# A minibinder on the surface of uridine phosphorylase

Let's begin with the surface our binder covers on uridine phosphorylase from Salmonella enterica: an exposed strand, with a largely hydrophobic patch beside it. The 67-residue binder lays its first strand along that strand and its second helix over the patch.

Target sequence: MSKSDVFHLGLTKNDLQGAQLAIVPGDPERVEKIAALMDKPVKLASHREFTSWRAELDGKAVIVCSTGIGGPSTSIAVEELAQLGIRTFLRIGTTGRFSRTSMSATFW

Starting binder: GRLYIEIFLLSDDGDRLESFRIEEDDPKSAEEFLKEVARRFSSFGDPFLIKVIELSLKVMEEWAKES

Every structure and every effect on binding here is computed, a judgment of a predicted interface with no measurement behind it. Each mutant is built on the running best and compared with it. Mutated residues always belong to the binder.

## p.Arg21Asp and p.Val59Lys

Arg21, on the second strand, grazes target Ala105; Val59, on the second helix, rests against target Ile34 and Leu37. Predicted affinity class for this pair: unaltered. Asp21 forms a salt bridge with target Arg100, while Lys59 keeps only Leu37, so gain and loss may cancel. We keep the starting design.

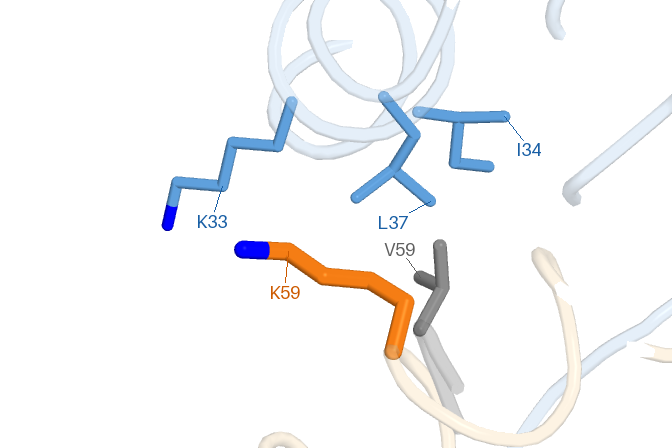
Here is p.Val59Lys near target Lys33, Ile34 and Leu37, with the old side chain gray, the new orange and target residues blue. Dashes in these pictures mark polar contacts in a single prediction; only those that persist from model to model count as bonds in the text.

## p.Glu23Ser and p.Val59Ile

Second-strand Glu23 has a backbone hydrogen bond with target Thr101, and Val59 touches target Ile34 and Leu37. These mutations likely leave complex formation unaffected. Ser23 loses its contact, while the larger Ile59 also reaches target Ile92. Neither is kept.

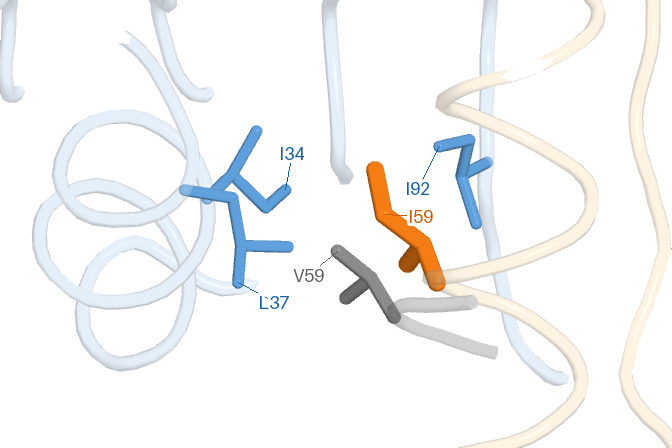
We see p.Val59Ile with target Ile34, Leu37 and Ile92.

## p.Arg2Lys and p.Ser43Asp

First-strand Arg2 pairs backbones with target Thr95 and touches Phe98 and Ser99; Ser43, in a loop, has no lasting contact. Relative to the running best, this is predicted to be an equivalent binder. Lys2 gives up the packing but keeps the backbone pairing, which may matter more. Asp43 stays unengaged, and we keep neither.

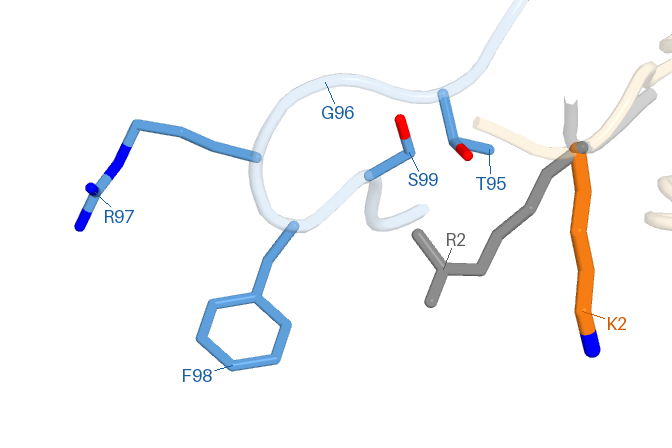
This is p.Arg2Lys beside target Thr95 through Ser99.

## p.Glu23Gln and p.Leu55Ile

Glu23 bonds to target Thr101, and helical Leu55 lies against target Leu37 and Met38. Bearing these substitutions, the binder is expected to bind with unchanged strength. Ile55 covers the same hydrophobic pair, and Gln23 merely brushes target Ser104, suggesting the Thr101 bond is dispensable. The start remains our running best.

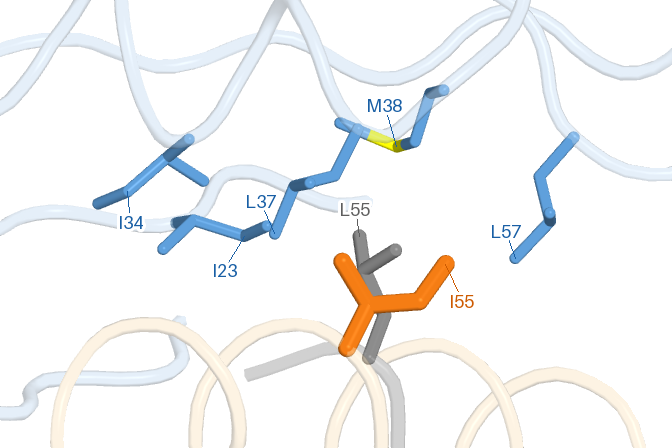
Around p.Leu55Ile are target Ile23, Ile34, Leu37, Met38 and Leu57.

## p.Leu3Asp and p.Tyr4Phe

On the first strand, Leu3 skims target Gly93 and Thr94, while Tyr4 lies along target Arg91 through Thr95. Here's my read on the prediction: probably no real difference in affinity. The pose shifts, and Asp3 hydrogen-bonds to target Thr94, perhaps offsetting Phe4's narrower footprint. Neither carries forward.

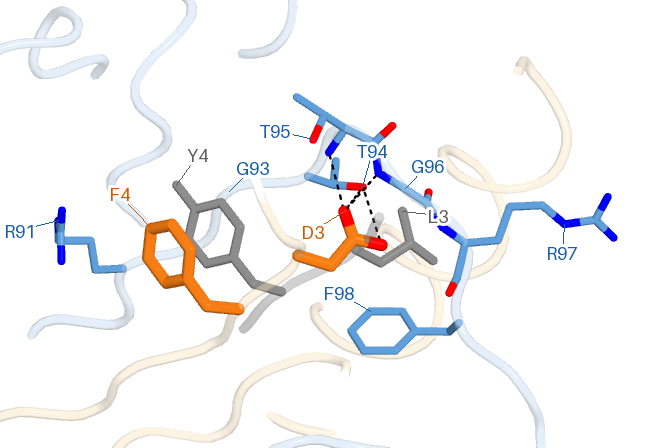
We see p.Tyr4Phe and p.Leu3Asp by target Arg91 and Gly93 through Phe98.

## p.Asp12Met and p.Glu23Ile

Loop residue Asp12 makes a salt bridge with target Arg87, and Glu23 bonds to target Thr101. The computed binding outcome, against the running best, is a wash. Both interactions disappear, so these polar contacts seem to contribute little. We stay with the start.

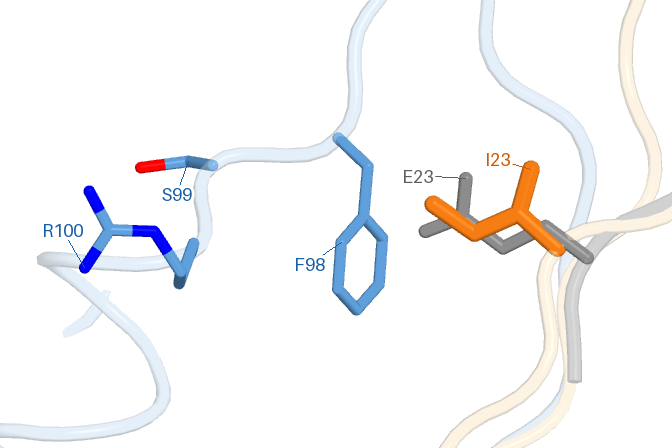
Here is p.Glu23Ile near target Phe98, Ser99 and Arg100.

## p.Tyr4Phe and p.Ile53Ala

Tyr4 lines the target strand, and helical Ile53 presses on target Leu90. Predicted affinity class: improved. Phe4 keeps the backbone bond to target Gly93 and most of the packing; Ala53 loses contact. The contacts don't explain the gain, and neither mutation is tested alone. This becomes the running best.

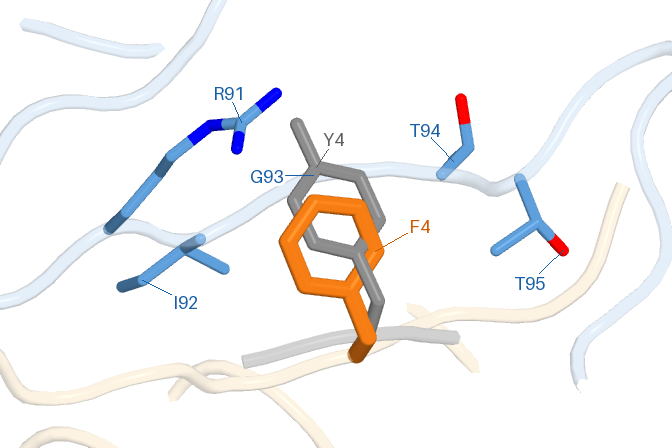
This is p.Tyr4Phe along target Arg91 through Thr95.

## p.Phe4Tyr and p.Glu6Trp

Phe4 lies on the target strand, where its neighbor Glu6 makes a backbone bond and a salt bridge with target Arg91. The pair likely disfavors complex formation. Tyr4 hydrogen-bonds to that arginine and Trp6 reaches target Phe107, but the salt bridge is gone. Losing the acid may be the cost, though the reversion could contribute. We discard both.

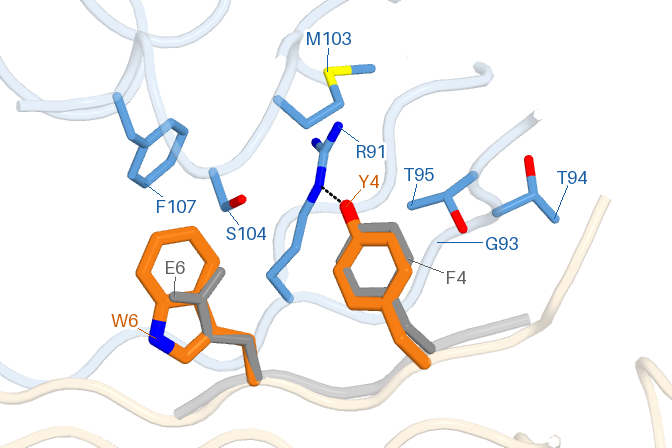
We see p.Phe4Tyr and p.Glu6Trp with target residues including Arg91 and Phe107.

## p.Glu6Phe and p.Leu9Ala

Glu6 engages target Arg91, and Leu9, further along the strand, rests on target Thr88. Relative to the running best, this is predicted to be a far poorer binder. No reliable bound arrangement emerges, so we have no contacts to read. An aromatic may again be unwelcome at position 6, or Ala9 may be too small. Both are dropped.

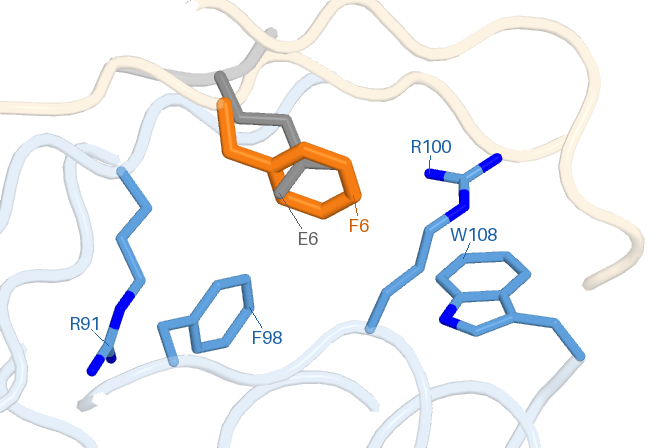
The view shows p.Glu6Phe with target Arg91, Phe98, Arg100 and Trp108.

## p.Phe8Val, p.Arg16Pro and p.Ser19Ala

First-strand Phe8 touches target Val78, Phe89, Arg91 and Trp108. Loop residue Arg16 touches that tryptophan too, close to the like-charged Arg91, while second-strand Ser19 has no lasting contact. Bearing these substitutions, the binder is expected to bind more strongly.

Val8, Pro16 and Ala19 all meet target Trp108, the first two also meet Phe107, and binder Glu6 gains hydrogen bonds to target Ser102 and Met103. Compact nonpolar side chains plausibly make room for the target's rings, and a repulsion is removed. All three carry forward.

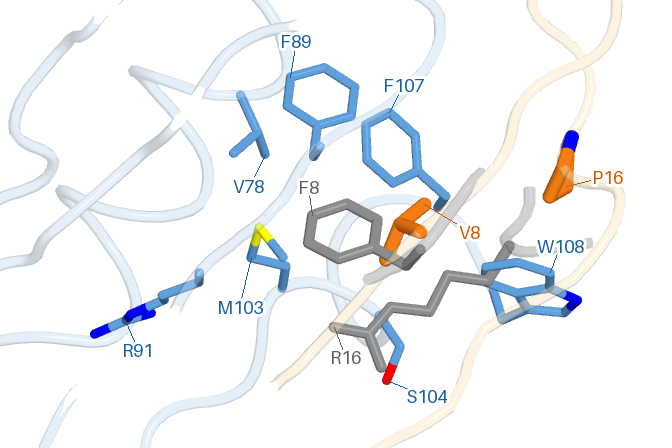
Here are p.Phe8Val and p.Arg16Pro among target residues including Phe89, Arg91, Phe107 and Trp108.

## p.Ser11Thr and p.Ala19Pro

Loop residue Ser11 has a backbone bond with target Arg87, and Ala19 touches target Trp108. My read on the prediction: probably a loss in affinity. Thr11 keeps its bond, but Pro19 leaves the tryptophan. Proline lacks a backbone NH and may distort the strand. We keep neither.

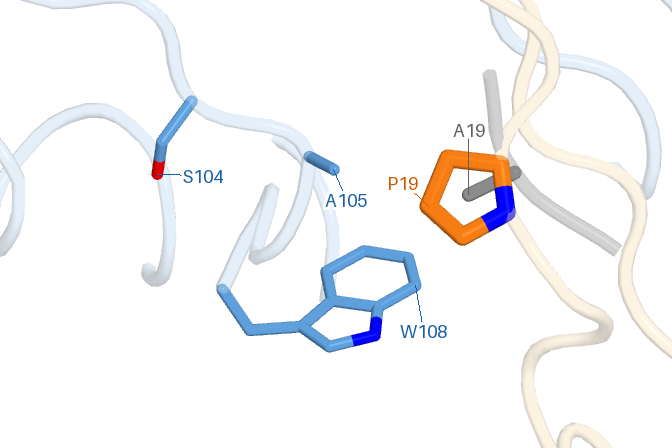
This is p.Ala19Pro near target Ser104, Ala105 and Trp108.

## p.Glu18Asn and p.Ser56Ala

Second-strand Glu18 grazes target Trp108, and helical Ser56 sits against target Ile92. The computed binding outcome, against the running best, is a gain. Asn18 still only grazes, and Ala56 lightly touches target Leu90 and Ile92. Alanine favors helices and spares a hydroxyl from hydrophobic surroundings, which may help, though the contacts explain little. We adopt both.

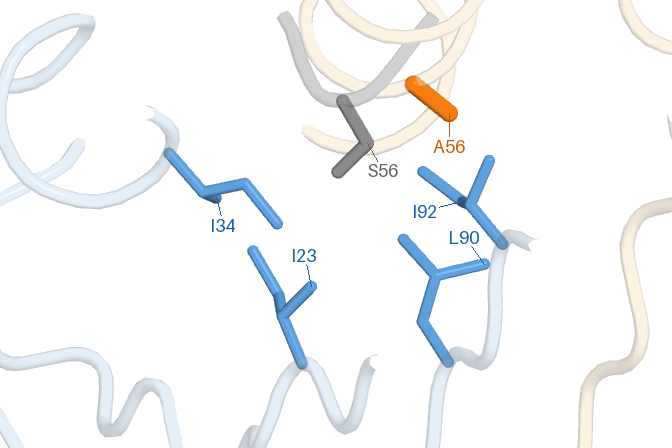
We see p.Ser56Ala with target Ile23, Ile34, Leu90 and Ile92.

## p.Leu9Phe and p.Leu49Arg

Leu9 rests on target Thr88, which helical Leu49 just brushes. Predicted affinity class: compromised. Phe9 holds the contact, Arg49 finds no steady partner, and binder Ile7 comes off Thr88. A charge may fit poorly between helix and strand. The running best stands.

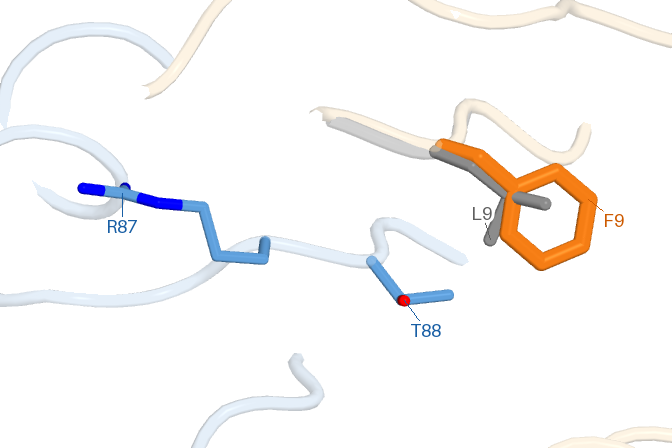
Here is p.Leu9Phe beside target Arg87 and Thr88.

## p.Val8Glu and p.Leu10Met

Val8 nestles among target Phe89, Met103, Ser104, Phe107 and Trp108; Leu10, on the same strand, touches target Arg87, Phe89 and Phe107. These mutations likely disfavor complex formation severely. The backbone pairing survives, but Glu8 packs only against Trp108, and Met10 loses Phe107. A carboxylate in this hydrophobic cluster is the likeliest cause. Both are dropped.

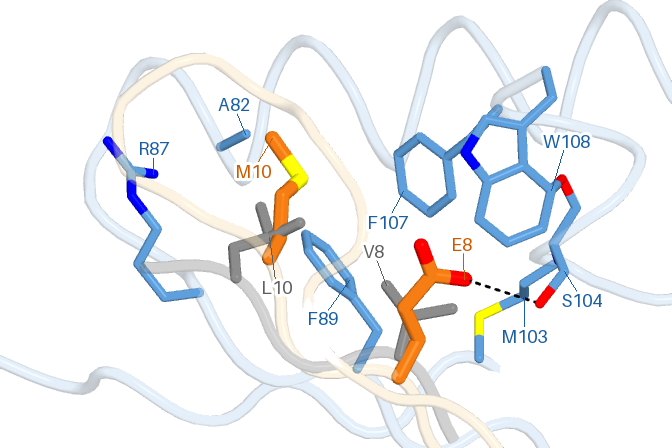
We see p.Val8Glu and p.Leu10Met amid target residues including Phe89, Met103, Phe107 and Trp108.

## p.Ile5Ala, p.Asp13Gly and p.Leu49Arg

First-strand Ile5 contacts target Leu90, loop residue Asp13 skims target Arg87, and Leu49 brushes target Thr88. Relative to the running best, we predict a poorer binder. Ala5 and Gly13 make only glancing contact. Arg49 hydrogen-bonds to Thr88, yet binder Ile7 again loses that residue, which casts suspicion on the arginine. None is kept.

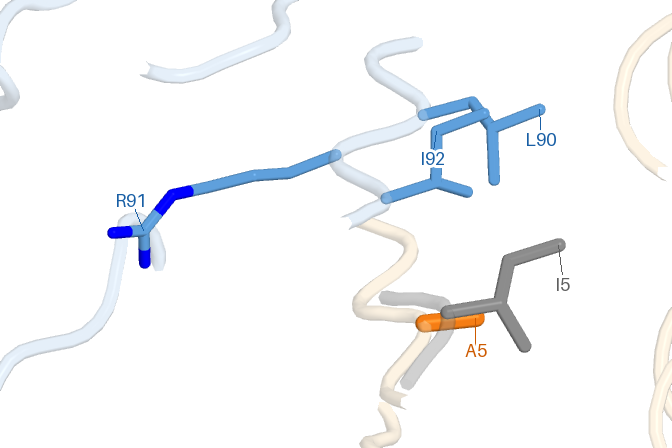
This is p.Ile5Ala by target Leu90, Arg91 and Ile92.

## p.Ile5Ala and p.Leu57Ala

Ile5 contacts target Leu90, while the binder's helical Leu57 has no lasting target contact. Bearing these substitutions, the binder is expected to bind more strongly. Ala5 skims target Arg91 and Ile92, Ala57 stays clear, and binder Phe4 and Phe48 pick up target Ile92 and Val62, respectively. Those contacts also appear in the previous mutant, so they don't explain the gain, but Ala5 alone seems unlikely to account for that mutant's loss. Both carry forward.

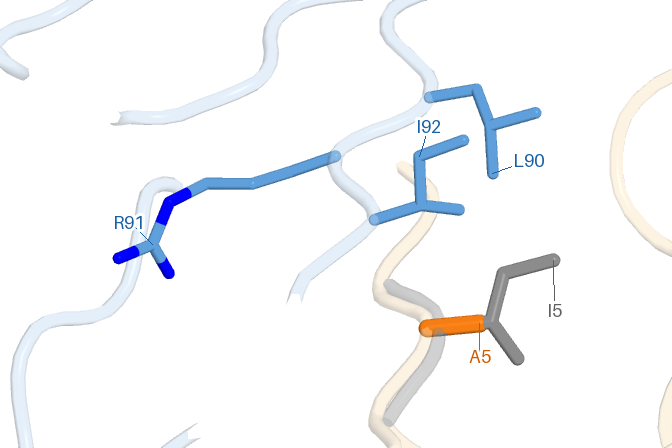
Again we see p.Ile5Ala with target Leu90, Arg91 and Ile92.

## p.Leu3Phe and p.Arg21Asp

Leu3 skims target Gly93 and Thr94. Arg21 now bonds to the backbone of target Thr101, close to the like-charged Arg91. My read on the prediction: probably a gain in affinity.

Phe3 settles on target Thr94, and both Asp21 and binder Glu23 form salt bridges with target Arg100, though binder Glu6 loses its bridge to Arg91. Trading repulsion for attraction plausibly helps, but Asp21 gave no net gain alongside Lys59, so its partners or background may matter. We adopt both.

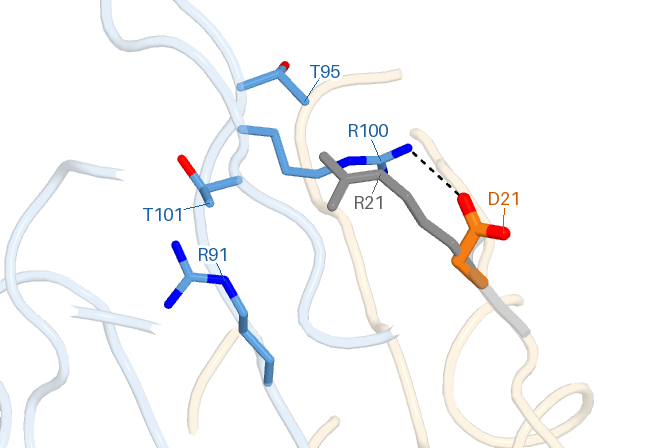
Here is p.Arg21Asp with target Arg91, Thr95, Arg100 and Thr101.

## p.Arg2Leu and p.Leu49Arg

Arg2 hydrogen-bonds with target Thr95, and Leu49 lightly touches target Leu21 and Thr88. The computed binding outcome, against the running best, is a large loss. Leu2 retains only the backbone pairing, Arg49 has no steady partner, and binder Phe4 slips off target Thr95 and Arg100. Arg49 accompanies a loss every time it appears, though never alone, and Leu2 may deepen this one. We keep neither.

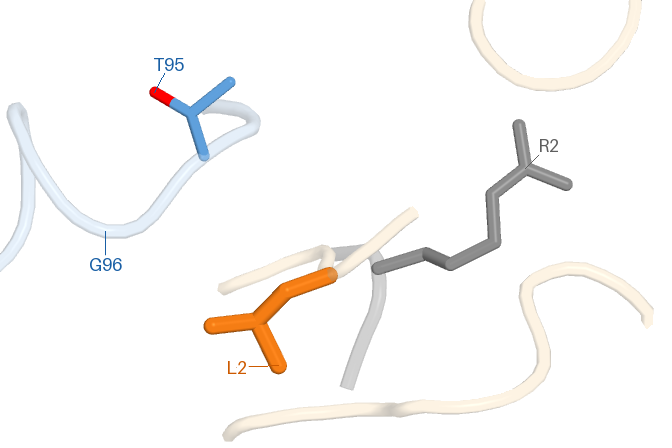
This is p.Arg2Leu beside target Thr95 and Gly96.

## What this target wants

The overall best is the mutant that adds p.Leu3Phe and p.Arg21Asp. It is predicted to bind far better than the start, with a confidently modelled interface.

Final binder: GRFFAEIVLLSDDGDPLNAFDIEEDDPKSAEEFLKEVARRFSSFGDPFLIKVAELAAKVMEEWAKES

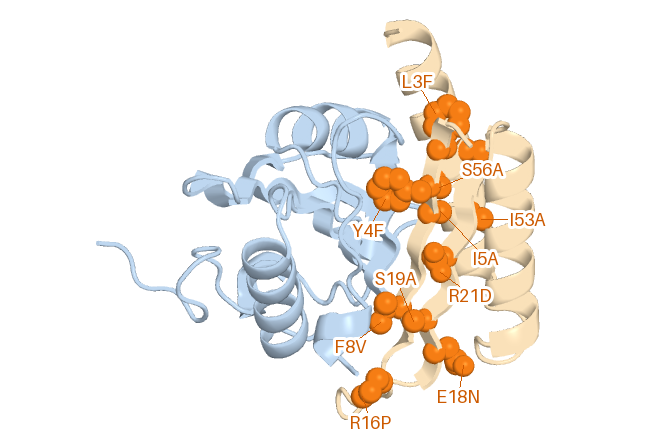
The final complex shows the target in pale blue and the binder in pale orange, with side chains that differ from the start as orange spheres.

The predictions favor a paired strand, with binder positions 2, 4, 6, 8 and 10 bonding through their backbones to target Thr95, Gly93, Arg91, Phe89 and Arg87. Along it, they favor arginine or lysine at 2, phenylalanines at 3 and 4, and glutamate at 6, facing target Ser102 through Ser104. Compact nonpolar residues at 8, 16 and 19, with Leu10, suit the target's Phe107 and Trp108, and acids at 21 and 23 complement its Arg100.

On the helix, binder Phe48, Val52, Leu55, Val59, Met60 and Trp63 cover the hydrophobic patch, while alanines fit at 53, 56 and 57 and at strand position 5. Since mutations always come in groups, individual credit remains an inference. With that caution, the predictions favor avoiding aromatics at 6, an acid at 8, proline at 19 and arginine at 49.